Computed redesign of a minibinder against a bacterial dihydrofolate reductase

The target was dihydrofolate reductase from Verrucomicrobiaceae.

Target sequence: MLLTLIAAIDENRLLADARGIPWKLPRDTAHFREYTADKWLLLGRTTYEEMRGWFRTGHMPLVLSSRCGWDPEIGRVVSSVPQAIAMAEAAGQTELVCIGGGQVFAAALPYATKLLITRVHARIESQGRPVYFPHWDDSQWEDVIIWQQPADAEHALSFALHAMTRR

Starting binder sequence: SEEELRELLYEAFEELVRERFPELGMEPLSEEEIEELFEEFENNYDDDEYDEDEDEAAFERRQVAFEIFAEAMHKYDEALAAYLKSQ

Folding the sequences together gives this model.
Amino acid sequence: MLLTLIAAIDENRLLADARGIPWKLPRDTAHFREYTADKWLLLGRTTYEEMRGWFRTGHMPLVLSSRCGWDPEIGRVVSSVPQAIAMAEAAGQTELVCIGGGQVFAAALPYATKLLITRVHARIESQGRPVYFPHWDDSQWEDVIIWQQPADAEHALSFALHAMTRR
Amino acid sequence: SEEELRELLYEAFEELVRERFPELGMEPLSEEEIEELFEEFENNYDDDEYDEDEDEAAFERRQVAFEIFAEAMHKYDEALAAYLKSQ
């Protein structure tokens, strides 16, 4: 079974700050919505709360949390990444897609088989409360650029989608 | 035993922290800080709410330490599985 981490990061691995996502890239947004459609999703409680109302029929959120007495309105709580993987496998899923945030990406990375990373070609200065994607070892990953988007009327920044598979 | 596995996890975590922090140009963690973070991460394995009193540099150091903890945890999942297969 595949465990895929999907994220958009700047050149310093910034995912978000106090503004939320510090760029507007419609092609990346469309990519994210398309890739995550009908998938089981691994995410943290904070990310789940920020995305209330975003989930659609076909999504199955698995929320990584140790908090007692909290249950998501949609989906289930899991206590570990291996538990999430086991649940997805038992349900006949071939892919589990991790959508963040920073700590959940870090917890999932050792188990990840694929990284699907939008690399935004900028170094964004954080406006407080930064969240970063975890460090990874390039020697462990085969990196292929799937497509590139130059800056244009709808995209103030250029970016590229990288598909990375564990060697 | 569970205690033996926990001690191996701690030793792996400590070794990786001491190796990785200098490689990233970060201030090293004291023995006390390493113990405190290990206990915190051991009991919390999810996204935490942002601490408004924690500065950004401290948050980044804690986040990197958690990356290392997750790596150490994964090492044990593999070791435990290998042990059970050998039974």
């Amino acid at each position: 079974m595949l465990l895929t981490l999907i994220a958009a990061i700047d050149e310093n691995r910034l995912l978000a700050d106090a503004r939320g996502i510090p760029w507007k890239l419609p092609r990346d947004t469309a990519h994210f919505r398309e890739y995550t459609a009908d998938k089981w999703l691994l995410l943290g409680r904070t990310t789940y709360e920020e995305m209330r109302g975003w989930f659609r029929t076909g999504h199955m959120p698995l929320v990584l949390s140790s908090r007692c007495g909290w249950d998501p309105e949609i989906g289930r709580v899991v206590s570990s990444v291996p538990q999430a993987i086991a649940m997805a496998e038992a349900a006949g899923q071939t892919e589990l897609v991790c959508i963040g945030g920073g700590q959940v990406f870090a917890a999932a990375l050792p188990y990840a088989t694929k990284l699907l990373i939008t690399r935004v070609h900028a170094r964004i200065e954080s406006q407080g409360r930064p969240v970063y994607f975890p460090h990874w070892d390039d020697s462990q990953w085969e990196d292929v650029i799937i497509w590139q988007q130059p800056a244009d009327a709808e995209h103030a920044l250029s970016f590229a989608l990288h598909a990375m598979t564990r060697r | 035993s569970e205690e033996e596995l926990r001690e191996l996890l701690y030793e792996a975590f400590e070794e990786l922290v001491r190796e990785r922090f200098p490689e990233l140009g970060m201030e090293p963690l004291s023995e006390e800080e390493i113990e405190e973070l290990f206990e915190e991460f051991e009991n919390n394995y999810d996204d935490d709410e942002y601490d408004e009193d924690e500065d950004e540099a401290a948050f980044e150091r804690r986040q990197v330490a958690f990356e290392i903890f997750a790596e150490a945890m994964h090492k044990y999942d593999e070791a435990l599985a290998a042990y059970l297969k050998s039974q």

No binding was measured for any protein described here; the structures and the effects of mutations alike were computed.

The first design carried a single mutation in helix 1 of the binder, L24Y. It was predicted to strengthen binding and became the incumbent. Leu24 had made only slight contact with the target's His135, whereas Tyr24 lay firmly against it. The larger, aromatic side chain probably covered His135 better than leucine could.

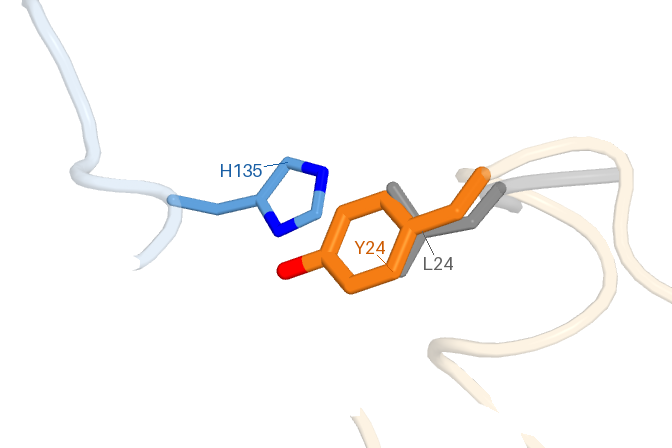
Close-up of L24Y beside the target's His135, with the old side chain in gray, the new one in orange and the target's residues in blue. These views use one predicted model apiece and draw its polar contacts as dashes; a bond that most other predictions lack is treated as absent in the text.

The next design combined Y24L in helix 1 with Q63E and H74R in helix 3. Binding was predicted to weaken greatly, so the incumbent stood. Leu24 lost the contact with His135. Gln63 had hydrogen-bonded through its side chain to the backbone of the target's Pro130 and Tyr132, while Glu63 only grazed Tyr132. Arg74 kept the contacts of His74 with Pro110 and Tyr111, so the modelled contacts at that position explained none of the loss. The three effects could not be separated.

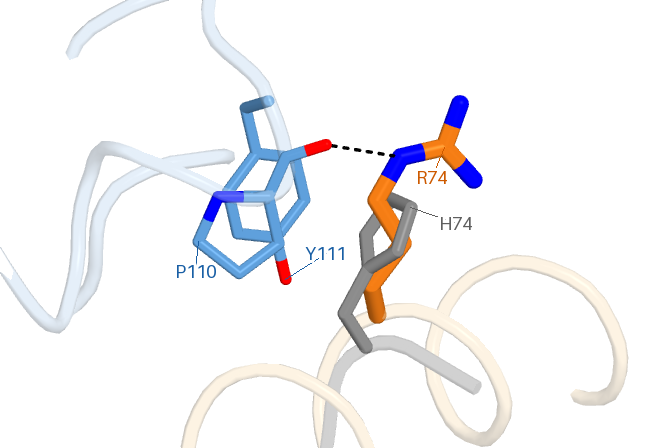
Close-up of H74R with the target's Pro110 and Tyr111.

Y24H then replaced the new tyrosine with a smaller, more polar ring. This mutation was predicted to weaken binding and was not kept. His24 still touched His135 and even gained a hydrogen bond to it, and the binder's Glu49 formed a salt bridge with the target's Arg45. These additions evidently did not compensate in the prediction, perhaps because histidine offered less surface than tyrosine.

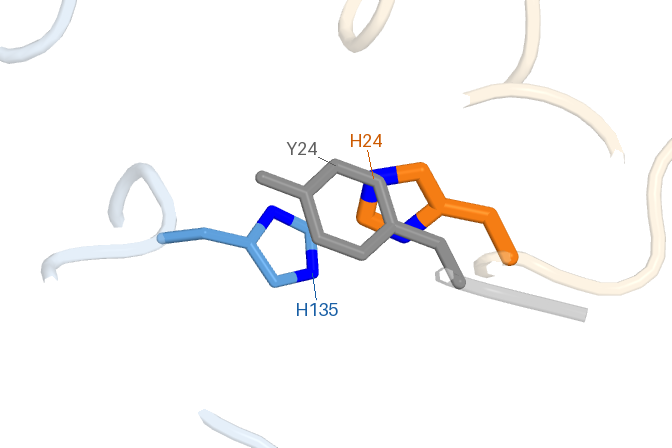
Close-up of Y24H with the target's His135.

In helix 3, E67L exchanged an acidic side chain for a hydrophobic one. The predicted effect was a large loss of binding, and the incumbent was unchanged. Glu67 had rested against Pro134 and His135 and hydrogen-bonded to both the backbone and the side chain of His135. The complex with Leu67 could not be modelled reliably, so its new contacts were unknown. Leucine's side chain cannot form hydrogen bonds, which probably accounts for part of the loss.

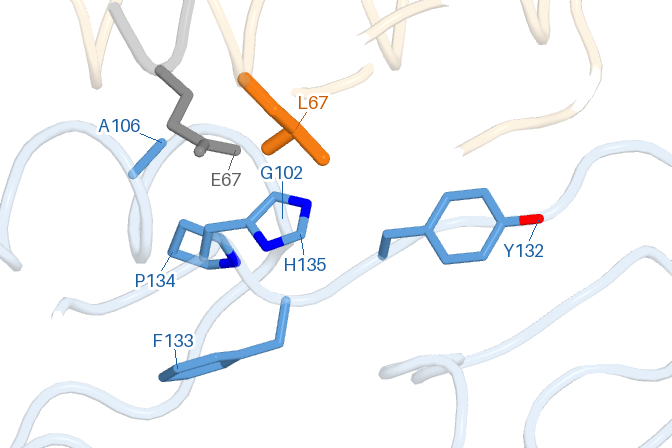
Close-up of E67L with the target's Ala106, Pro134 and His135 among the residues drawn.

The following design joined Y45F, in the loop before helix 3, to F59Y and M73Q in that helix. Its predicted binding was essentially level with the incumbent, which was retained. Tyr45 had touched Leu64; Phe45 touched Leu64, Gln103 and Val104, and its backbone still hydrogen-bonded to Ser66. Phe59 had lain against Arg129, but Tyr59 made only a slight contact with Pro130. Residue 73 did not touch the target in either form. The gain in contact at position 45 may have been offset by the loss at 59.

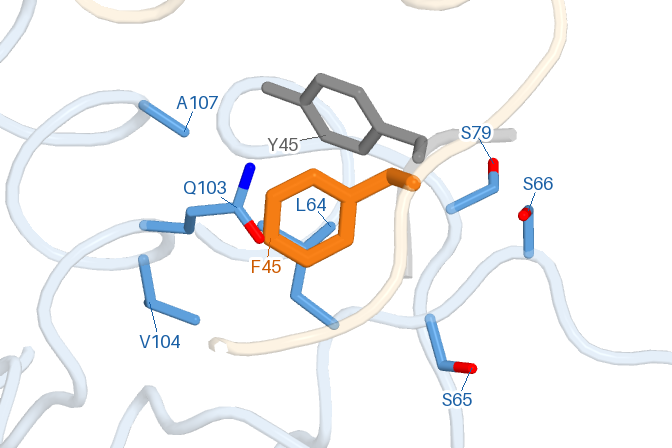
Close-up of Y45F with the target's Leu64, Ser66, Gln103 and Val104 among the residues drawn.

A12L in helix 1 was next combined with F59Y and V64L in helix 3. Predicted binding again hardly moved, and the incumbent was kept. Residue 12 faced no target residue before or after. This time Tyr59 stayed against Arg129 and its side chain hydrogen-bonded to the backbone of Pro130. Leu64, like Val64, made a marginal contact with His135. Elsewhere, Glu56 lost its contacts with Gly128 and Pro130, which may have cancelled the gain at Tyr59.

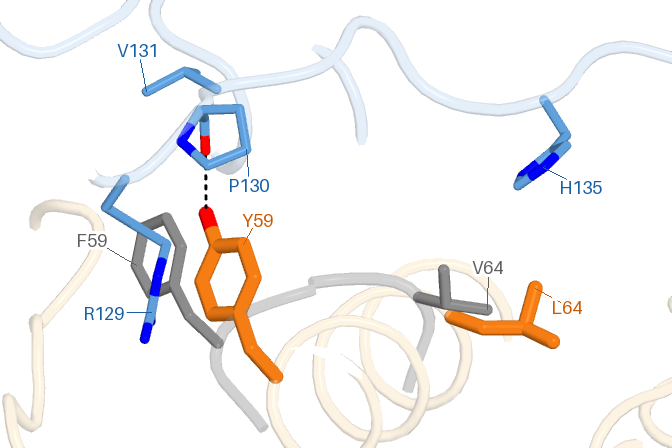
Close-up of F59Y and V64L with the target's Arg129, Pro130, Val131 and His135.

Another combination held Y24L in helix 1 and F66Y and H74F in helix 3. It was predicted to weaken binding and was set aside. Leu24 again made only a slight contact with His135. Tyr66 kept the contacts of Phe66 with Gln103 and Ala106 but lost the one with Ala107. Phe74 still lay against Pro110 and Tyr111, yet the side-chain hydrogen bond from His74 to the backbone of Pro110 was gone, as expected for a purely hydrocarbon ring. No single mutation could be blamed.

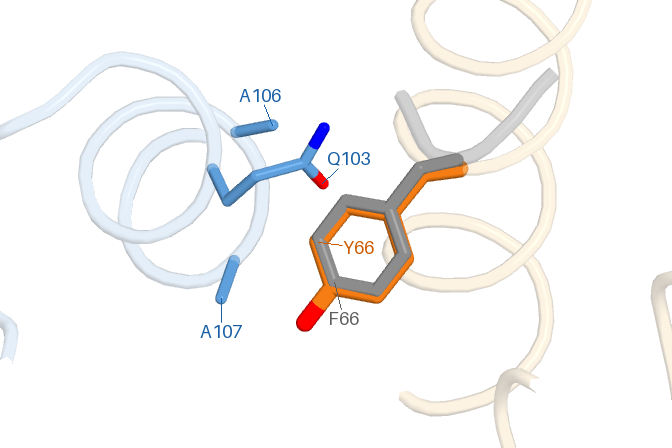
Close-up of F66Y with the target's Gln103, Ala106 and Ala107.

V64S was then tried alone in helix 3. Weaker binding was predicted, and Val64 was retained. The valine had made a light contact with His135, and the serine made none, plausibly because it is smaller and less hydrophobic. The loop shifted its charge pairing as well: Asp46 lost a salt bridge with Arg67, while Asp47 and Glu49 gained salt bridges with Arg45.

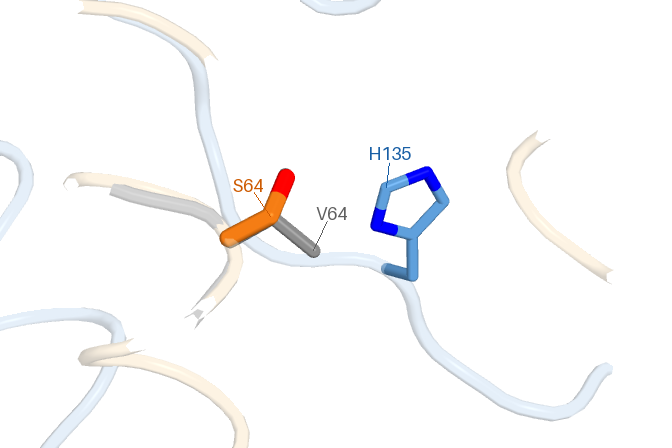
Close-up of V64S with the target's His135.

Three helix 3 positions changed together in E56A, F59P and E67Q. The design was predicted to bind less well than the incumbent, which remained in place. Ala56 lost the contacts of Glu56 with Gly128 and Pro130 and its hydrogen bond to the backbone of Arg129. Pro59 touched Pro130 instead of Arg129. Gln67 kept the hydrogen bond to the backbone of His135 but not the one to its side chain, perhaps because glutamine lacks glutamate's charge. The binder also moved on the target, so the separate contributions were unclear.

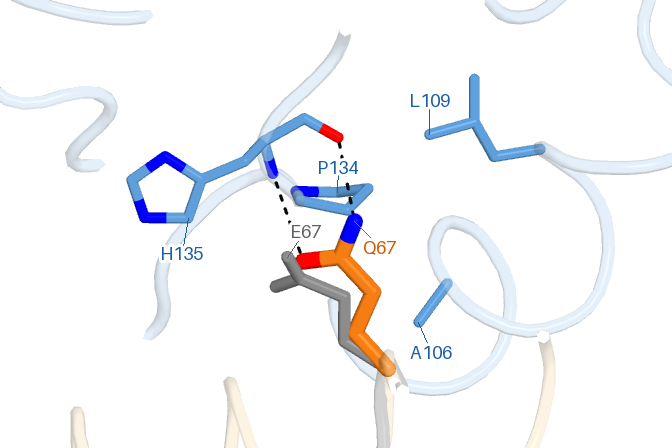
Close-up of E67Q with the target's Ala106, Leu109, Pro134 and His135.

The next design paired Y45F in the loop with A12L in helix 1 and M73Q in helix 3. It was predicted to strengthen binding, and all three mutations passed into a new incumbent. Phe45 again reached Gln103 and Val104 as well as Leu64, and kept its backbone hydrogen bonds to Ser66. Residues 12 and 73 still touched nothing on the target. The wider hydrophobic contact of Phe45 was a likely contributor, but no design separated it from the other two mutations.

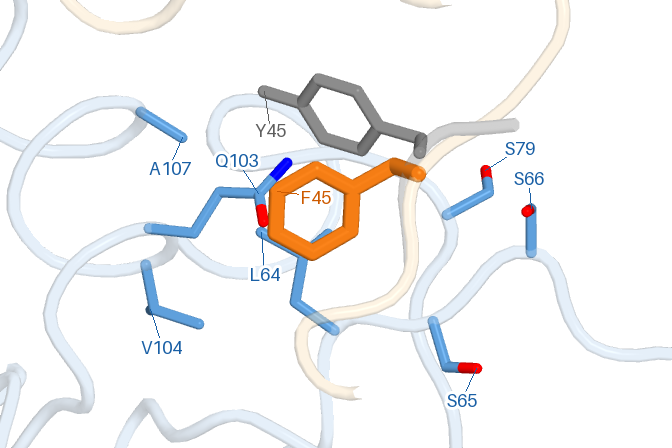
Close-up of Y45F with the target's Leu64, Ser66, Gln103 and Val104 among the residues drawn.

F59G, Q63I and E67V were introduced together into helix 3. A large loss of binding was predicted, and none was carried forward. In the incumbent, Phe59 lay against Arg129 and Val131, Gln63 hydrogen-bonded to the backbone of Pro130 and Tyr132, and Glu67 hydrogen-bonded to His135. No trustworthy arrangement of the mutated complex was obtained. The replacements removed an aromatic ring and two polar side chains, which plausibly left the helix with little to hold it, although their shares could not be assigned.

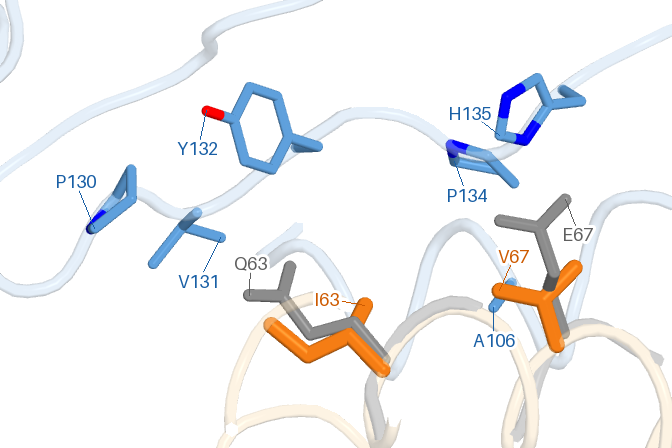
Close-up of Q63I and E67V, laid onto the earlier design's pose, with the target's Ala106, Pro130, Tyr132 and His135 among the residues drawn.

Y24L in helix 1 returned in the company of D53E in the loop and F59M in helix 3. This design was predicted to weaken binding, leaving the incumbent as it was. Leu24 lost the contact with His135, and Met59 lost those of Phe59 with Arg129 and Val131. Residue 53 touched no target residue in either form. The absence of two aromatic contacts was the likeliest reason, with their relative weight unknown.

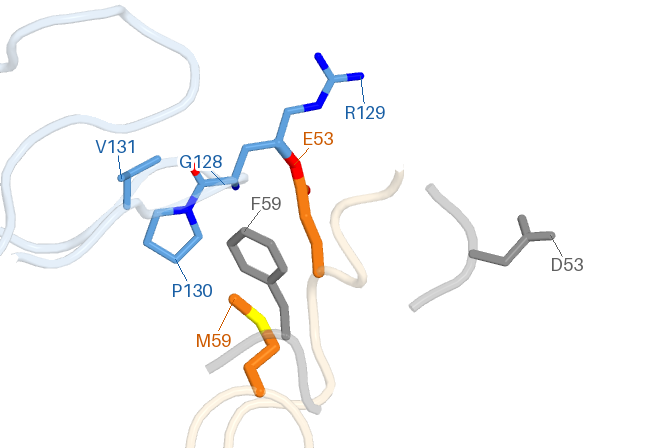
Close-up of D53E and F59M with the target's Gly128, Arg129, Pro130 and Val131.

K75A removed a charged side chain from helix 3. Predicted binding was practically unaltered, and Lys75 was kept. Neither lysine nor alanine touched the target, which fits the small effect.

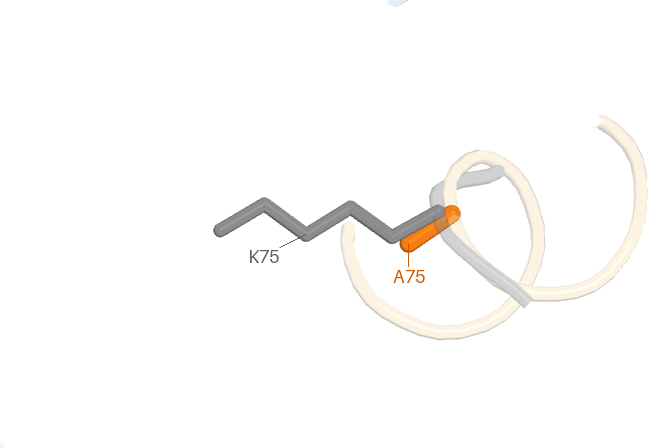
Close-up of K75A, where no target residue is close enough to be drawn.

Q63T, also in helix 3, was examined by itself. It was predicted to weaken binding and was not adopted. The side chain of Gln63 had hydrogen-bonded to the backbone of Pro130 and Tyr132; Thr63 made no lasting contact. Threonine is polar too, but it is shorter and probably could not reach. Nearby, Phe59 lost its contact with Val131 and Glu67 its contact with the side chain of His135.

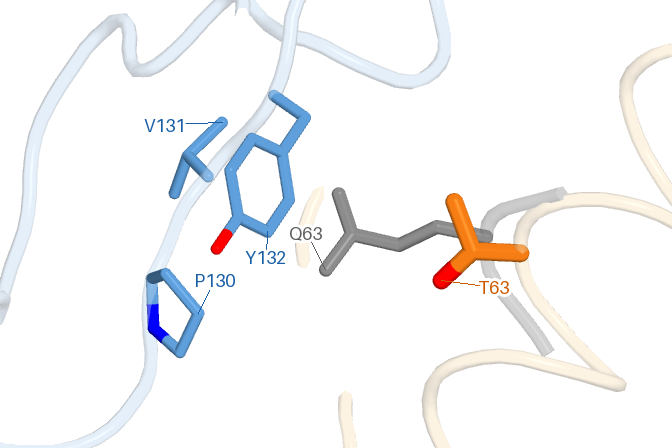
Close-up of Q63T with the target's Pro130, Val131 and Tyr132.

L8Q and L9K in helix 1 were then combined with F59Y in helix 3. The set was predicted to strengthen binding and became the new incumbent. Tyr59 stayed against Arg129, and its side chain hydrogen-bonded to the backbone of Pro130, a bond that phenylalanine cannot make. Residues 8 and 9 did not meet the target before or after, so contacts showed no direct role for them. Their share in the improvement, like that of Tyr59, was left unresolved.

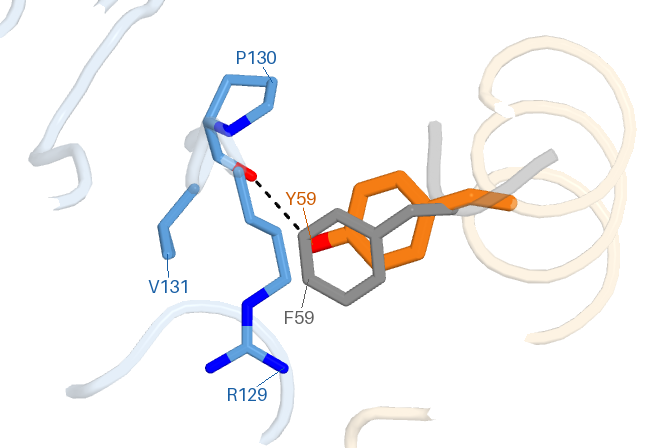
Close-up of F59Y with the target's Arg129, Pro130 and Val131.

Position 67 in helix 3 next received a large aromatic residue, E67Y. Binding was predicted to weaken greatly, and Glu67 was retained. Tyr67 touched Ala106 and Pro134 but lost both hydrogen bonds to His135. Tyr24 also lost its contact with His135, and Phe66 and Ala70 lost theirs with Ala107. The bulkier ring probably disturbed its surroundings as well as removing the acid.

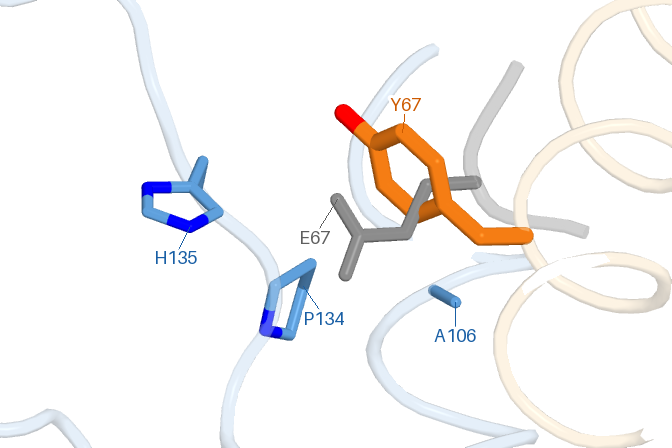
Close-up of E67Y with the target's Ala106, Pro134 and His135.

In the loop, Y50E replaced an aromatic side chain with an acidic one. The predicted change in binding was negligible, and Tyr50 was kept. Tyr50 had lain against Arg129, while Glu50 only brushed it. Attraction between opposite charges may have made up for the lost surface.

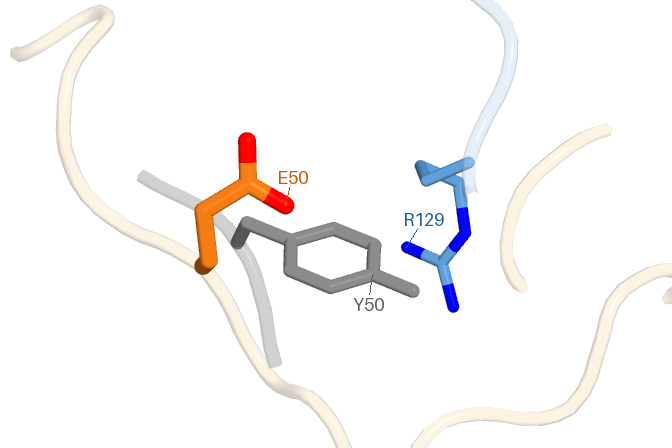
Close-up of Y50E with the target's Arg129.

F45Y in the loop was combined with A72N and H74R in helix 3. The design was predicted to bind far more weakly, and the incumbent was unchanged. Tyr45 kept Leu64 but lost Gln103 and Val104, perhaps because its hydroxyl suited that surface poorly. Residue 72 touched nothing on the target, and Arg74 reproduced the contacts of His74. Tyr59 lost its hydrogen bond to Pro130, and Ala70 its contacts with Ala107 and Pro110. The listed contacts did not show which mutation did the most harm.

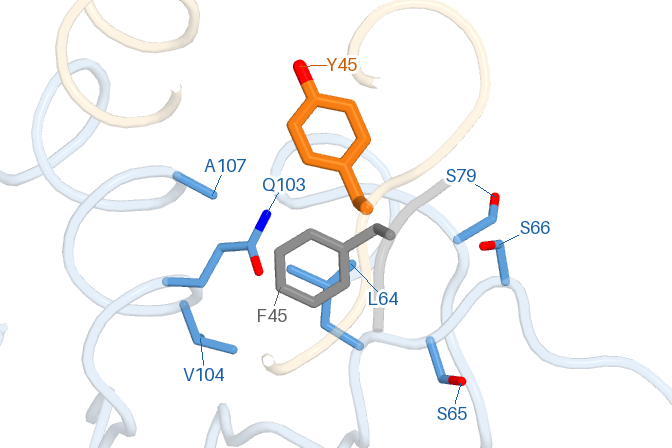
Close-up of F45Y with the target's Leu64, Ser66, Gln103 and Val104 among the residues drawn.

The best design overall was therefore the one completed by L8Q, L9K and F59Y, which also carried L24Y, A12L, Y45F and M73Q. Its binding was predicted to be far stronger than that of the starting protein.

Final binder sequence: SEEELREQKYELFEELVRERFPEYGMEPLSEEEIEELFEEFENNFDDDEYDEDEDEAAYERRQVAFEIFAEAQHKYDEALAAYLKSQ

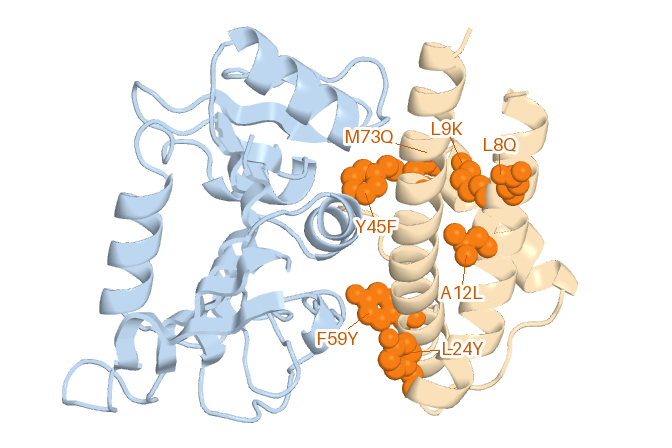
The whole final complex, with the target in pale blue, the binder in pale orange and the side chains that differ from the start as orange spheres.

Taken together, the predictions favored a binder that met this target with helix 3, the loop before it and one aromatic residue from helix 1. Position 67 gave the clearest lesson. It favored glutamate, which hydrogen-bonded to His135; leucine and tyrosine were each costly alone, and glutamine and valine appeared only in weaker combinations. Position 24 favored tyrosine against His135, ahead of both leucine and histidine.

Other preferences were less certain. Phenylalanine at 45 suited the surface formed by Leu64, Gln103 and Val104, and tyrosine at 59 suited Arg129 and the backbone of Pro130, but both improved predicted binding only alongside other mutations. Glutamine at 63 was favored over threonine, although its contact was absent from the confident interface of the final model. At 64, valine was favored over serine. Phe66 against Gln103, Ala106 and Ala107, and His74 against Pro110 and Tyr111, were best left alone, since their replacements occurred only in weaker mixtures. Asp46, which paired with Arg67 in the final model, was never varied, so the value of its acid remained an inference.

What the predictions advised against was chiefly the loss of the acid at 67, of the aromatic ring at 24 and of the long polar side chain at 63. Positions 50 and 75 tolerated the single changes tried there. An added contact was also no guarantee of improvement, as His24 showed when it gained a hydrogen bond and was still predicted to bind less well.